The target, a lysozyme inhibitor LprI family protein from Intestinibacter: MQTDERQQIDDIPWIEVRRIAAESYQMWDDKLNEIYGVLKQELPANEMAALKQEEIQWINERDSAVKQVEIQNGPGTYAPYEMSMTKLSMTRDRCYELVNSYFK

The starting minibinder: MKKKLLEWFELAQFYEELLKIFVKRNSDDDDDDESRDELEREVIEEVLKKIKKKLKESLKEFDDDDDRKRKYRFFLKEE

The two are predicted to dock like this:
């Protein structure tokens, strides 16, 4: 009883949800880099040059989207969560785009 | 290999959703079935660990040759 009263944030899984979002983003980012590496080995040079430009532009778009989320949410613990969720969703979507566009 | 990548994508999304659900349940539920709750938590944790391990396994699908694997790991640094 007293431990539950002492632990006033045990009703809030917020810290764990934030950690899950960040961890999930990292897994997708690692996979995206792996997919990019495979394509670098497989694509003709002209297609690879175009892909590299697309990825550079996409990274800038991701960074901009994350910055916008930080500005909109302000200080506190919610901004890091939303920033991680934005990175996660954009990186996951990019993985799908590359696989659907370049793999049989 | 497209299918295997898409399967990985689906598993990764399932892992995230399952983990969110179980984190929320662990923080909310303290009704009465104490021994049942403990067992469910242990089973869920073991399932999550196995899924996470499977998600981290990426080598064998794209590695026909160990030299190719080493080459494209260095590729981002050499360019």

The site is largely helical. The binder's first helix runs along target Ile20, Met27, Trp28, Ile35, Tyr96, Val99 and Phe103, its second reaches Glu23, Met27 and Glu34, and its third meets Tyr36 and Gly37. Every structure and binding outcome here comes from computation, not experiment. Each mutant is built on and compared with the template, the best design so far.

## Positions 2 and 9

Is a mutant with lysine 2 to glycine and phenylalanine 9 to methionine likely to gain or lose affinity?

It is predicted to lose affinity. Gly2 only grazes target Val99 and Phe103 and loses Lys104, while Met9 misses target Ile35. The binder also shifts, bringing its Glu45 near the like-charged target Glu16. Thinner packing and repulsion may both contribute.

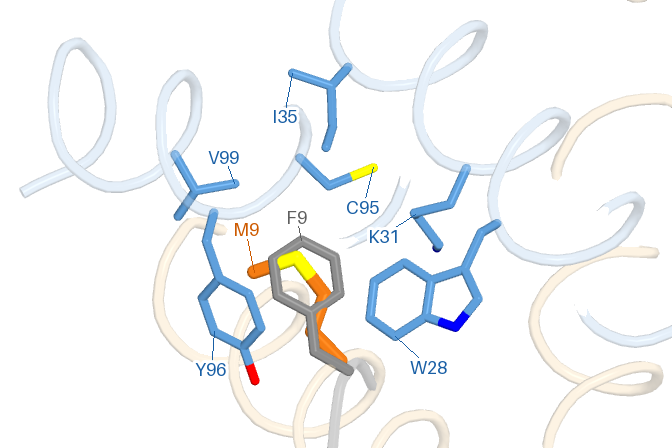
Phenylalanine 9 (gray) to methionine (orange), with target Trp28, Ile35 and Tyr96 in blue. Each close-up shows one of several predicted models, with close polar atoms joined by dashes; some don't hold up in repeat predictions, and the text doesn't count them.

## Positions 5 and 79

Is leucine 5 to proline, with glutamate 79 to leucine, worth pursuing?

No, predicted binding is far worse, and no reliable placement emerges. Leu5 normally rests against target Ile35, Val99 and Phe103, and Glu79 pairs with target Lys40. Proline probably disturbs the first helix, and leucine cannot form the salt bridge.

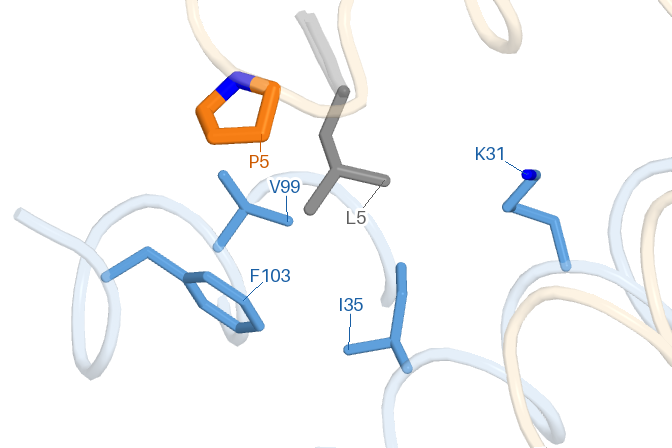
Leucine 5 to proline, overlaid on the template's pose, beside target Ile35, Val99 and Phe103.

## Positions 9 and 76

Is the binder improved by phenylalanine 9 to tryptophan and leucine 76 to tyrosine?

It appears not; modelled binding worsens sharply, leaving the pose uncertain. Phe9 sits among target Trp28, Ile35, Cys95, Tyr96 and Val99, a pocket that may be too tight for tryptophan. Leu76 only brushes target Asn33, making its replacement the less likely cause.

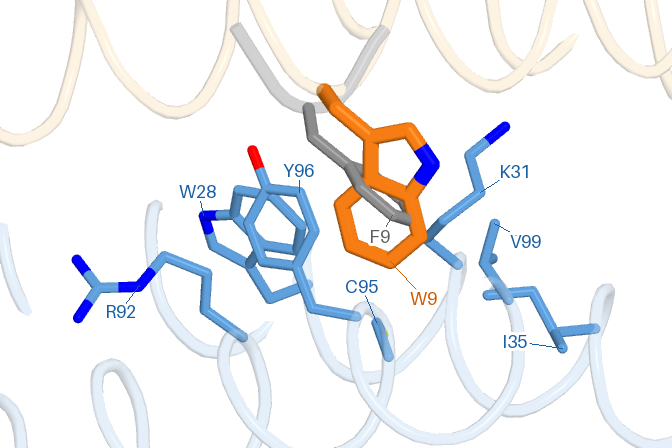
Phenylalanine 9 to tryptophan, among target Trp28, Ile35 and Tyr96.

## Positions 9 and 20

Do phenylalanine 9 to leucine and lysine 20 to histidine affect binding?

They don't appear to in the prediction, so the template stays. Leu9 keeps target Trp28, Cys95 and Tyr96 but loses Ile35 and Val99. New packing, of binder His20 on target Met85 and binder Glu16 on target Trp28, may compensate for the smaller side chain.

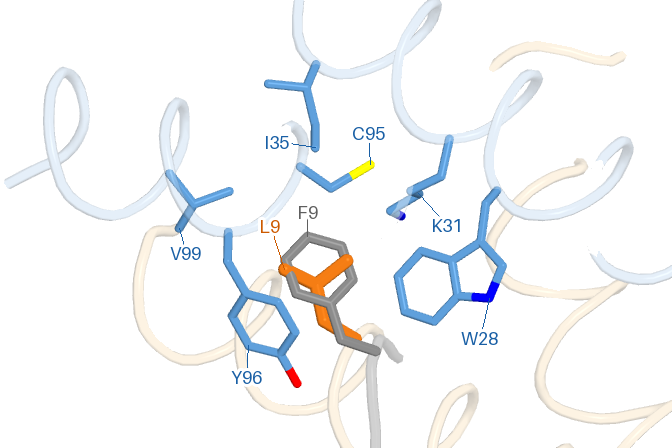
Phenylalanine 9 to leucine, near target Trp28, Cys95 and Tyr96.

## Positions 5 and 16

Is leucine 5 to asparagine, with glutamate 16 to lysine, better than the template, worse or the same?

Far worse, as computed, with no dependable pose. Asparagine brings a polar amide to the hydrophobic target Ile35, Val99 and Phe103, while lysine reverses a charge that lay against target Ser24. Either could be responsible.

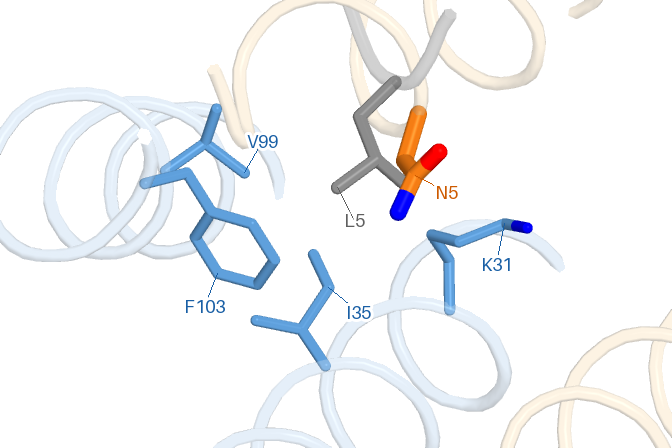
Leucine 5 to asparagine, overlaid on the template's pose, beside target Ile35, Val99 and Phe103.

## Positions 8 and 75

Is it true that a mutant with tryptophan 8 to leucine and phenylalanine 75 to glutamine binds about as well as the template?

False; it is predicted to bind far worse and cannot be placed with confidence. Trp8 covers target Met27, Trp28 and Lys31, and Phe75 lies on target Tyr36 and Gly37. Removing both aromatics probably sacrifices too much packing surface.

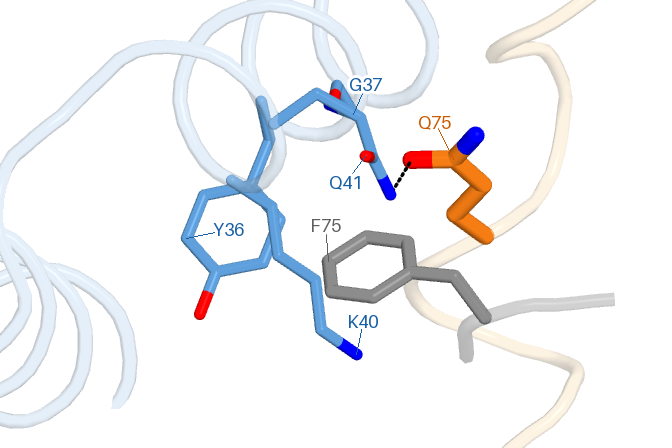
Phenylalanine 75 to glutamine, near target Tyr36, Gly37 and Lys40.

## Positions 15 and 70

Are tyrosine 15 to histidine and arginine 70 to methionine likely to raise or lower affinity?

They are predicted to raise it, and both enter the template. The contacts do not explain why. His15 gives up tyrosine's packing on target Met27 and only skims Ile20 and Ser24, while binder position 70 has no lasting contact before or after.

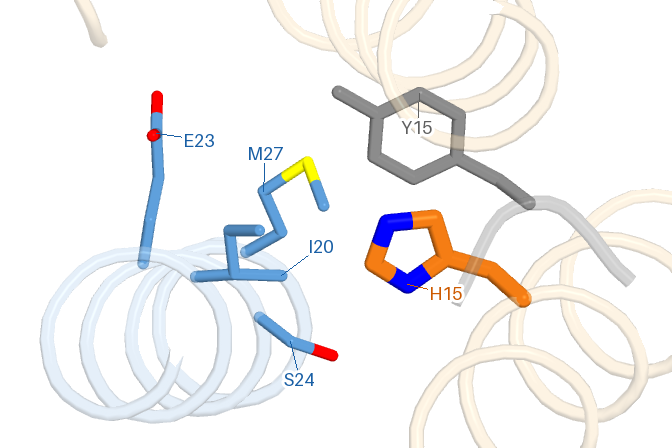
Tyrosine 15 to histidine, near target Ile20, Ser24 and Met27.

## Positions 8 and 56

Is tryptophan 8 to phenylalanine, with lysine 56 to aspartate, worth pursuing?

No, it is expected to bind far worse. Phe8 keeps target Lys31 but loses Met27 and Trp28, and the short Asp56 loses lysine's contact with target Met27. Uncovering this hydrophobic patch seems to outweigh a new hydrogen bond from binder His15 to target Ser24.

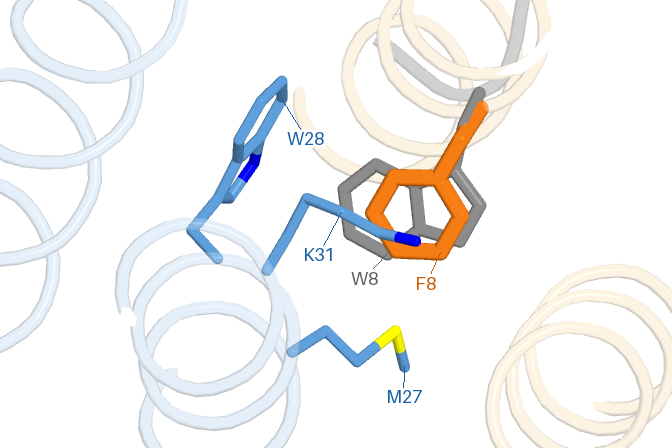
Tryptophan 8 to phenylalanine, beside target Met27, Trp28 and Lys31.

## Positions 22 and 26

Is the binder improved by phenylalanine 22 to leucine and asparagine 26 to valine?

It appears so; predicted binding improves, and both substitutions join the template. Leu22 retains the contact with target Val17, while Val26 trades target Ile12 for Pro13 and Trp14. Valine plausibly suits those nonpolar rings, though neither substitution is tested alone. Binder Asp29 also gains packing against target Arg6.

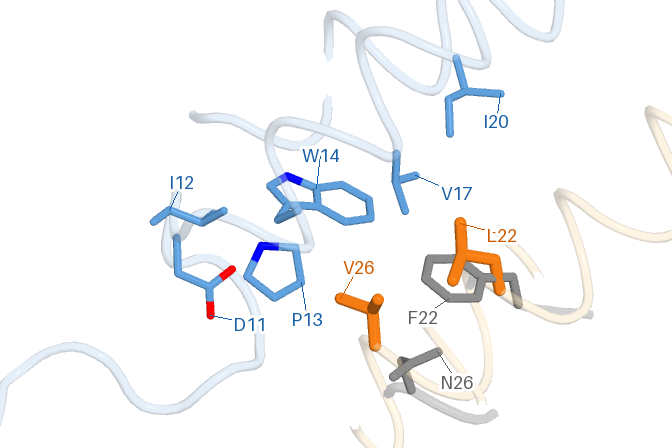
Asparagine 26 to valine and phenylalanine 22 to leucine, near target Pro13, Trp14 and Val17.

## Positions 29 and 56

Do aspartate 29 to glutamate and lysine 56 to isoleucine affect binding?

Not noticeably in the prediction, and neither is kept. Glu29 loses the salt bridge to target Arg6, suggesting that this pairing is dispensable. Ile56 still meets target Met27, so a hydrocarbon surface may be all that lysine supplies there.

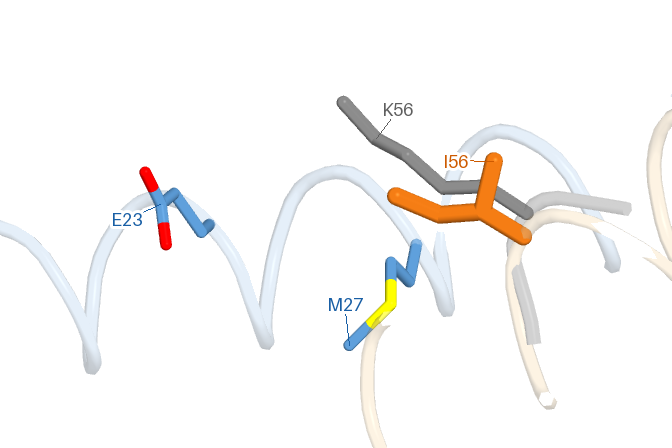
Lysine 56 to isoleucine, near target Glu23 and Met27.

## Positions 8 and 56 again

On the updated template, is tryptophan 8 to phenylalanine with lysine 56 to aspartate better, worse or the same?

Worse, as modelled. Phe8 again loses target Met27 and Trp28, Asp56 hardly reaches that methionine, and binder Lys52 loses its salt bridge to target Glu23. Binder His15 moves onto target Met27, apparently without making up the difference.

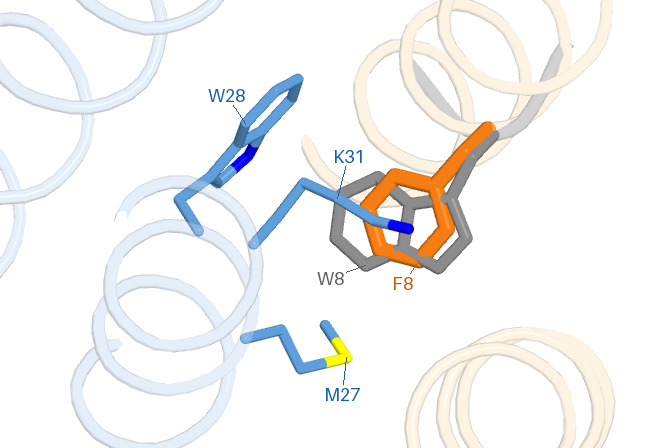
Tryptophan 8 to phenylalanine, with target Met27, Trp28 and Lys31.

## Positions 5 and 48

Is it true that leucine 5 to isoleucine and leucine 48 to isoleucine leave binding about equal?

True, by prediction, so the template stands. Ile5 keeps target Phe103 but loses Ile35 and Val99, and Ile48 still meets target Ile20. Both remain hydrophobic, and fresh contacts from binder His15 and Leu59 to target Met27 may offset the losses.

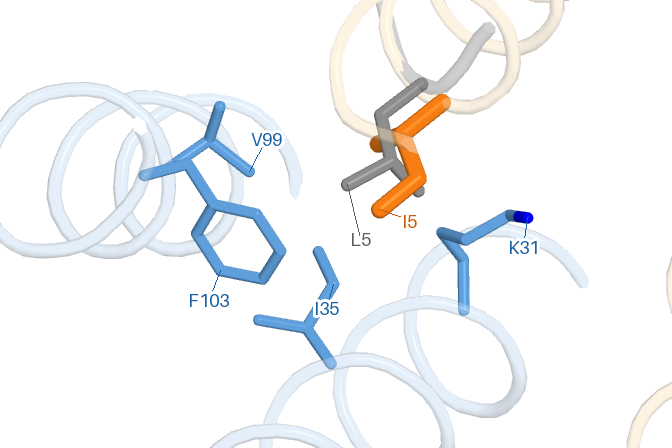
Leucine 5 to isoleucine, beside target Ile35, Val99 and Phe103.

## Positions 24 and 63

Is a mutant with lysine 24 to arginine and aspartate 63 to asparagine likely to gain or lose affinity?

Likely neither; computed affinity holds, and the template stays. Neither position touches the target steadily, before or after. The pose shifts and binder Asp29 parts from target Arg6 at no evident cost.

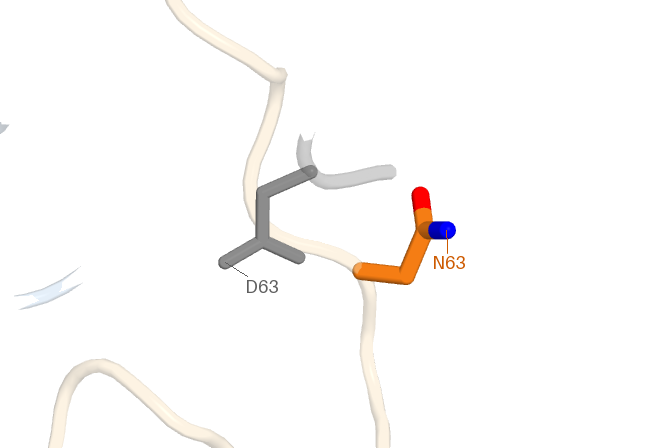
Aspartate 63 to asparagine, with the template overlaid on the mutant's pose and no target residue close enough to draw.

## Positions 6 and 9

Is leucine 6 to methionine, with phenylalanine 9 to tyrosine, worth pursuing?

No, predicted binding falls steeply, and no convincing complex results. In the template both positions press against target Tyr96. Tyrosine may force a hydroxyl into Phe9's largely nonpolar pocket, where shedding its water would be costly, although Met6 could share the blame.

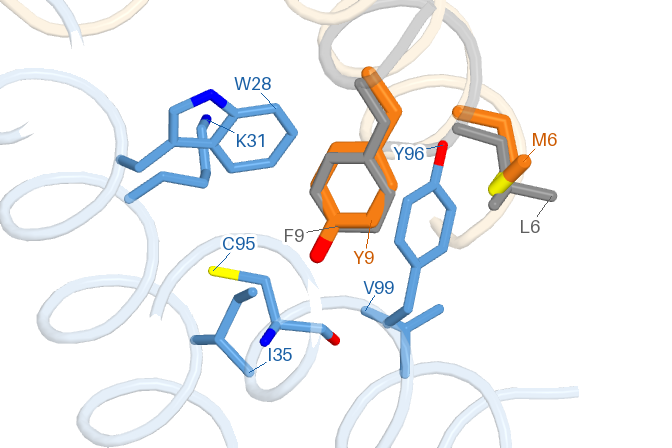
Phenylalanine 9 to tyrosine and leucine 6 to methionine, near target Trp28, Tyr96 and Val99.

## Positions 62 and 72

Is the binder improved by phenylalanine 62 to tyrosine and tyrosine 72 to histidine?

It appears not; modelled binding is about unchanged, and neither is adopted. Tyr62 preserves the packing on target Glu34. His72 leaves target Tyr36 and Gly37 for glancing contacts with target Asp29 and Asn33, suggesting some tolerance along the third helix.

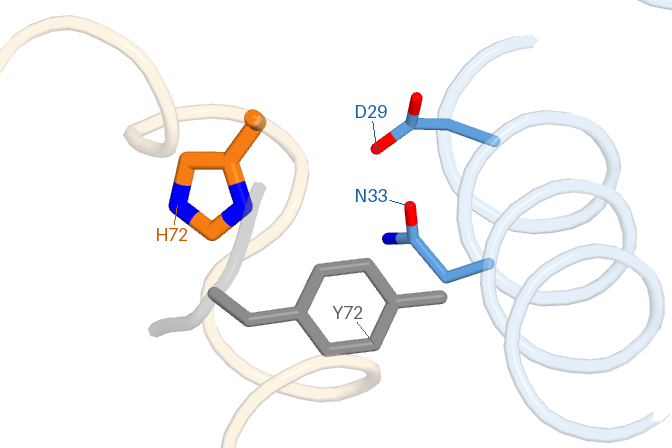
Tyrosine 72 to histidine, with the template overlaid on the mutant's pose, near target Asp29 and Asn33.

## Positions 9 and 26

Do phenylalanine 9 to tryptophan and valine 26 to glutamate affect binding?

They seem to: predicted binding weakens greatly, with no trustworthy pose. Tryptophan may again crowd the pocket by target Trp28 and Tyr96, while glutamate puts a charge where valine met target Pro13 and Trp14.

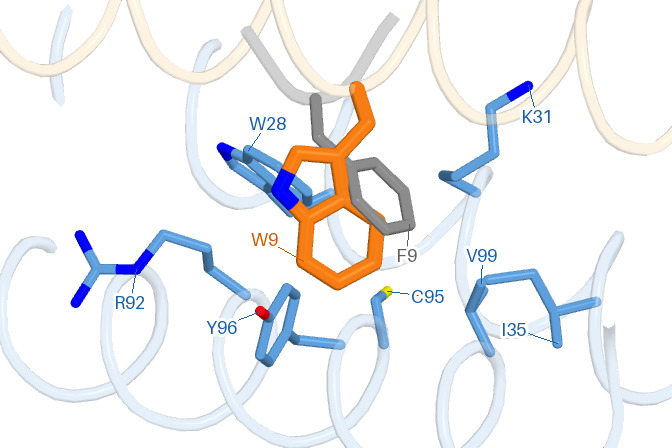
Phenylalanine 9 to tryptophan, with target Trp28, Cys95 and Tyr96.

## Positions 29 and 70

Is aspartate 29 to tryptophan, with methionine 70 to glutamine, better, worse or the same?

Far worse, as computed. Binder Trp29 leaves target Arg6 for Pro13, and position 70 still has no stable contact. The pose shifts, pulling binder Lys52 and Lys56 off target Met27 and breaking the bridge to target Glu23. This displacement probably matters more than losing target Arg6, which other mutants tolerate.

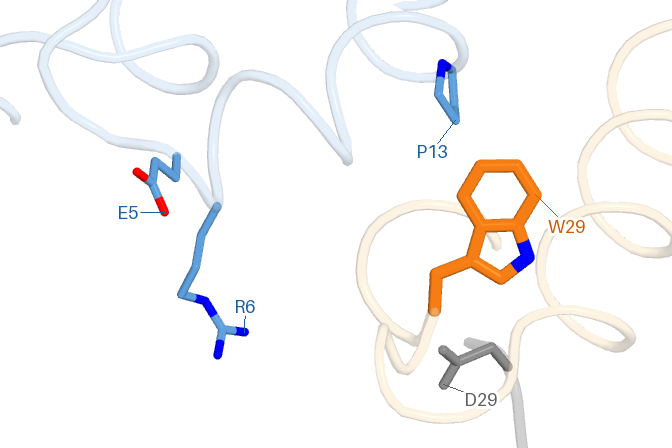
Aspartate 29 to tryptophan, near target Glu5, Arg6 and Pro13.

## Positions 19 and 73

Is it true that a mutant with leucine 19 to phenylalanine and arginine 73 to glutamate binds about as well as the template?

True, the predictions are about equal, and the template stays. Phe19 adds target Val17 and Tyr81 to leucine's contacts with Ile20, Ala21 and Met85. However, Glu73 loses the salt bridge to target Asp29, and in the shifted pose binder Leu48 leaves target Ile20. Gains and losses may cancel.

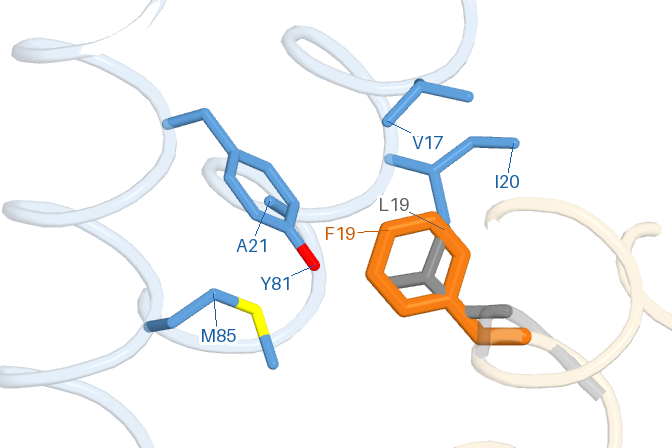
Leucine 19 to phenylalanine, among target Val17, Ile20, Tyr81 and Met85.

## The resulting design

The best design is predicted to bind far better than the start. It carries tyrosine 15 to histidine, phenylalanine 22 to leucine, asparagine 26 to valine and arginine 70 to methionine.

Its sequence: MKKKLLEWFELAQFHEELLKILVKRVSDDDDDDESRDELEREVIEEVLKKIKKKLKESLKEFDDDDDRKMKYRFFLKEE

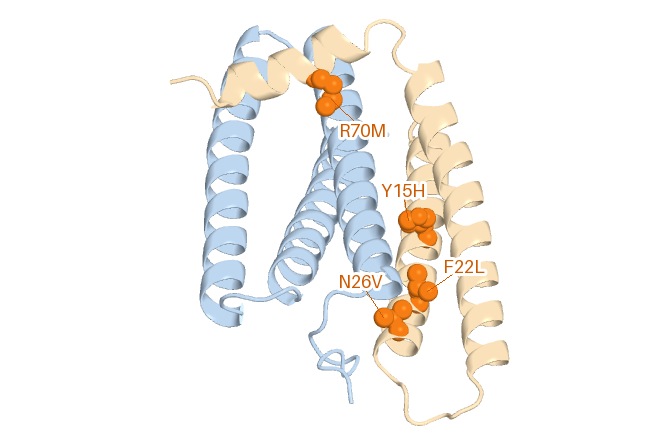
The final complex, with the target pale blue, the binder pale orange and the substituted side chains as orange spheres.

The predictions favor a hydrophobic face along the binder's first helix. Phe9 fills the pocket around target Trp28 and Tyr96, with leucine tolerated in one pairing. Trp8 spans target Met27, Trp28 and Lys31, and leucine or isoleucine at position 5 meets target Phe103. Farther along, leucine or phenylalanine at 19 covers target Ile20 and Met85, and Leu22 with Val26 suits target Val17, Pro13 and Trp14. On the second helix, lysine or isoleucine at 56 helps cover target Met27. Binder His15 and Met70 are favored together, for reasons the contacts leave open.

Because substitutions come in pairs, what to avoid is an inference. The predictions disfavor mutants with tryptophan, tyrosine or methionine at binder position 9, smaller residues at 8, proline or asparagine at 5, glutamate at 26, tryptophan at 29 or aspartate at 56. They generally forgive a lost peripheral salt bridge as long as the central hydrophobic packing holds.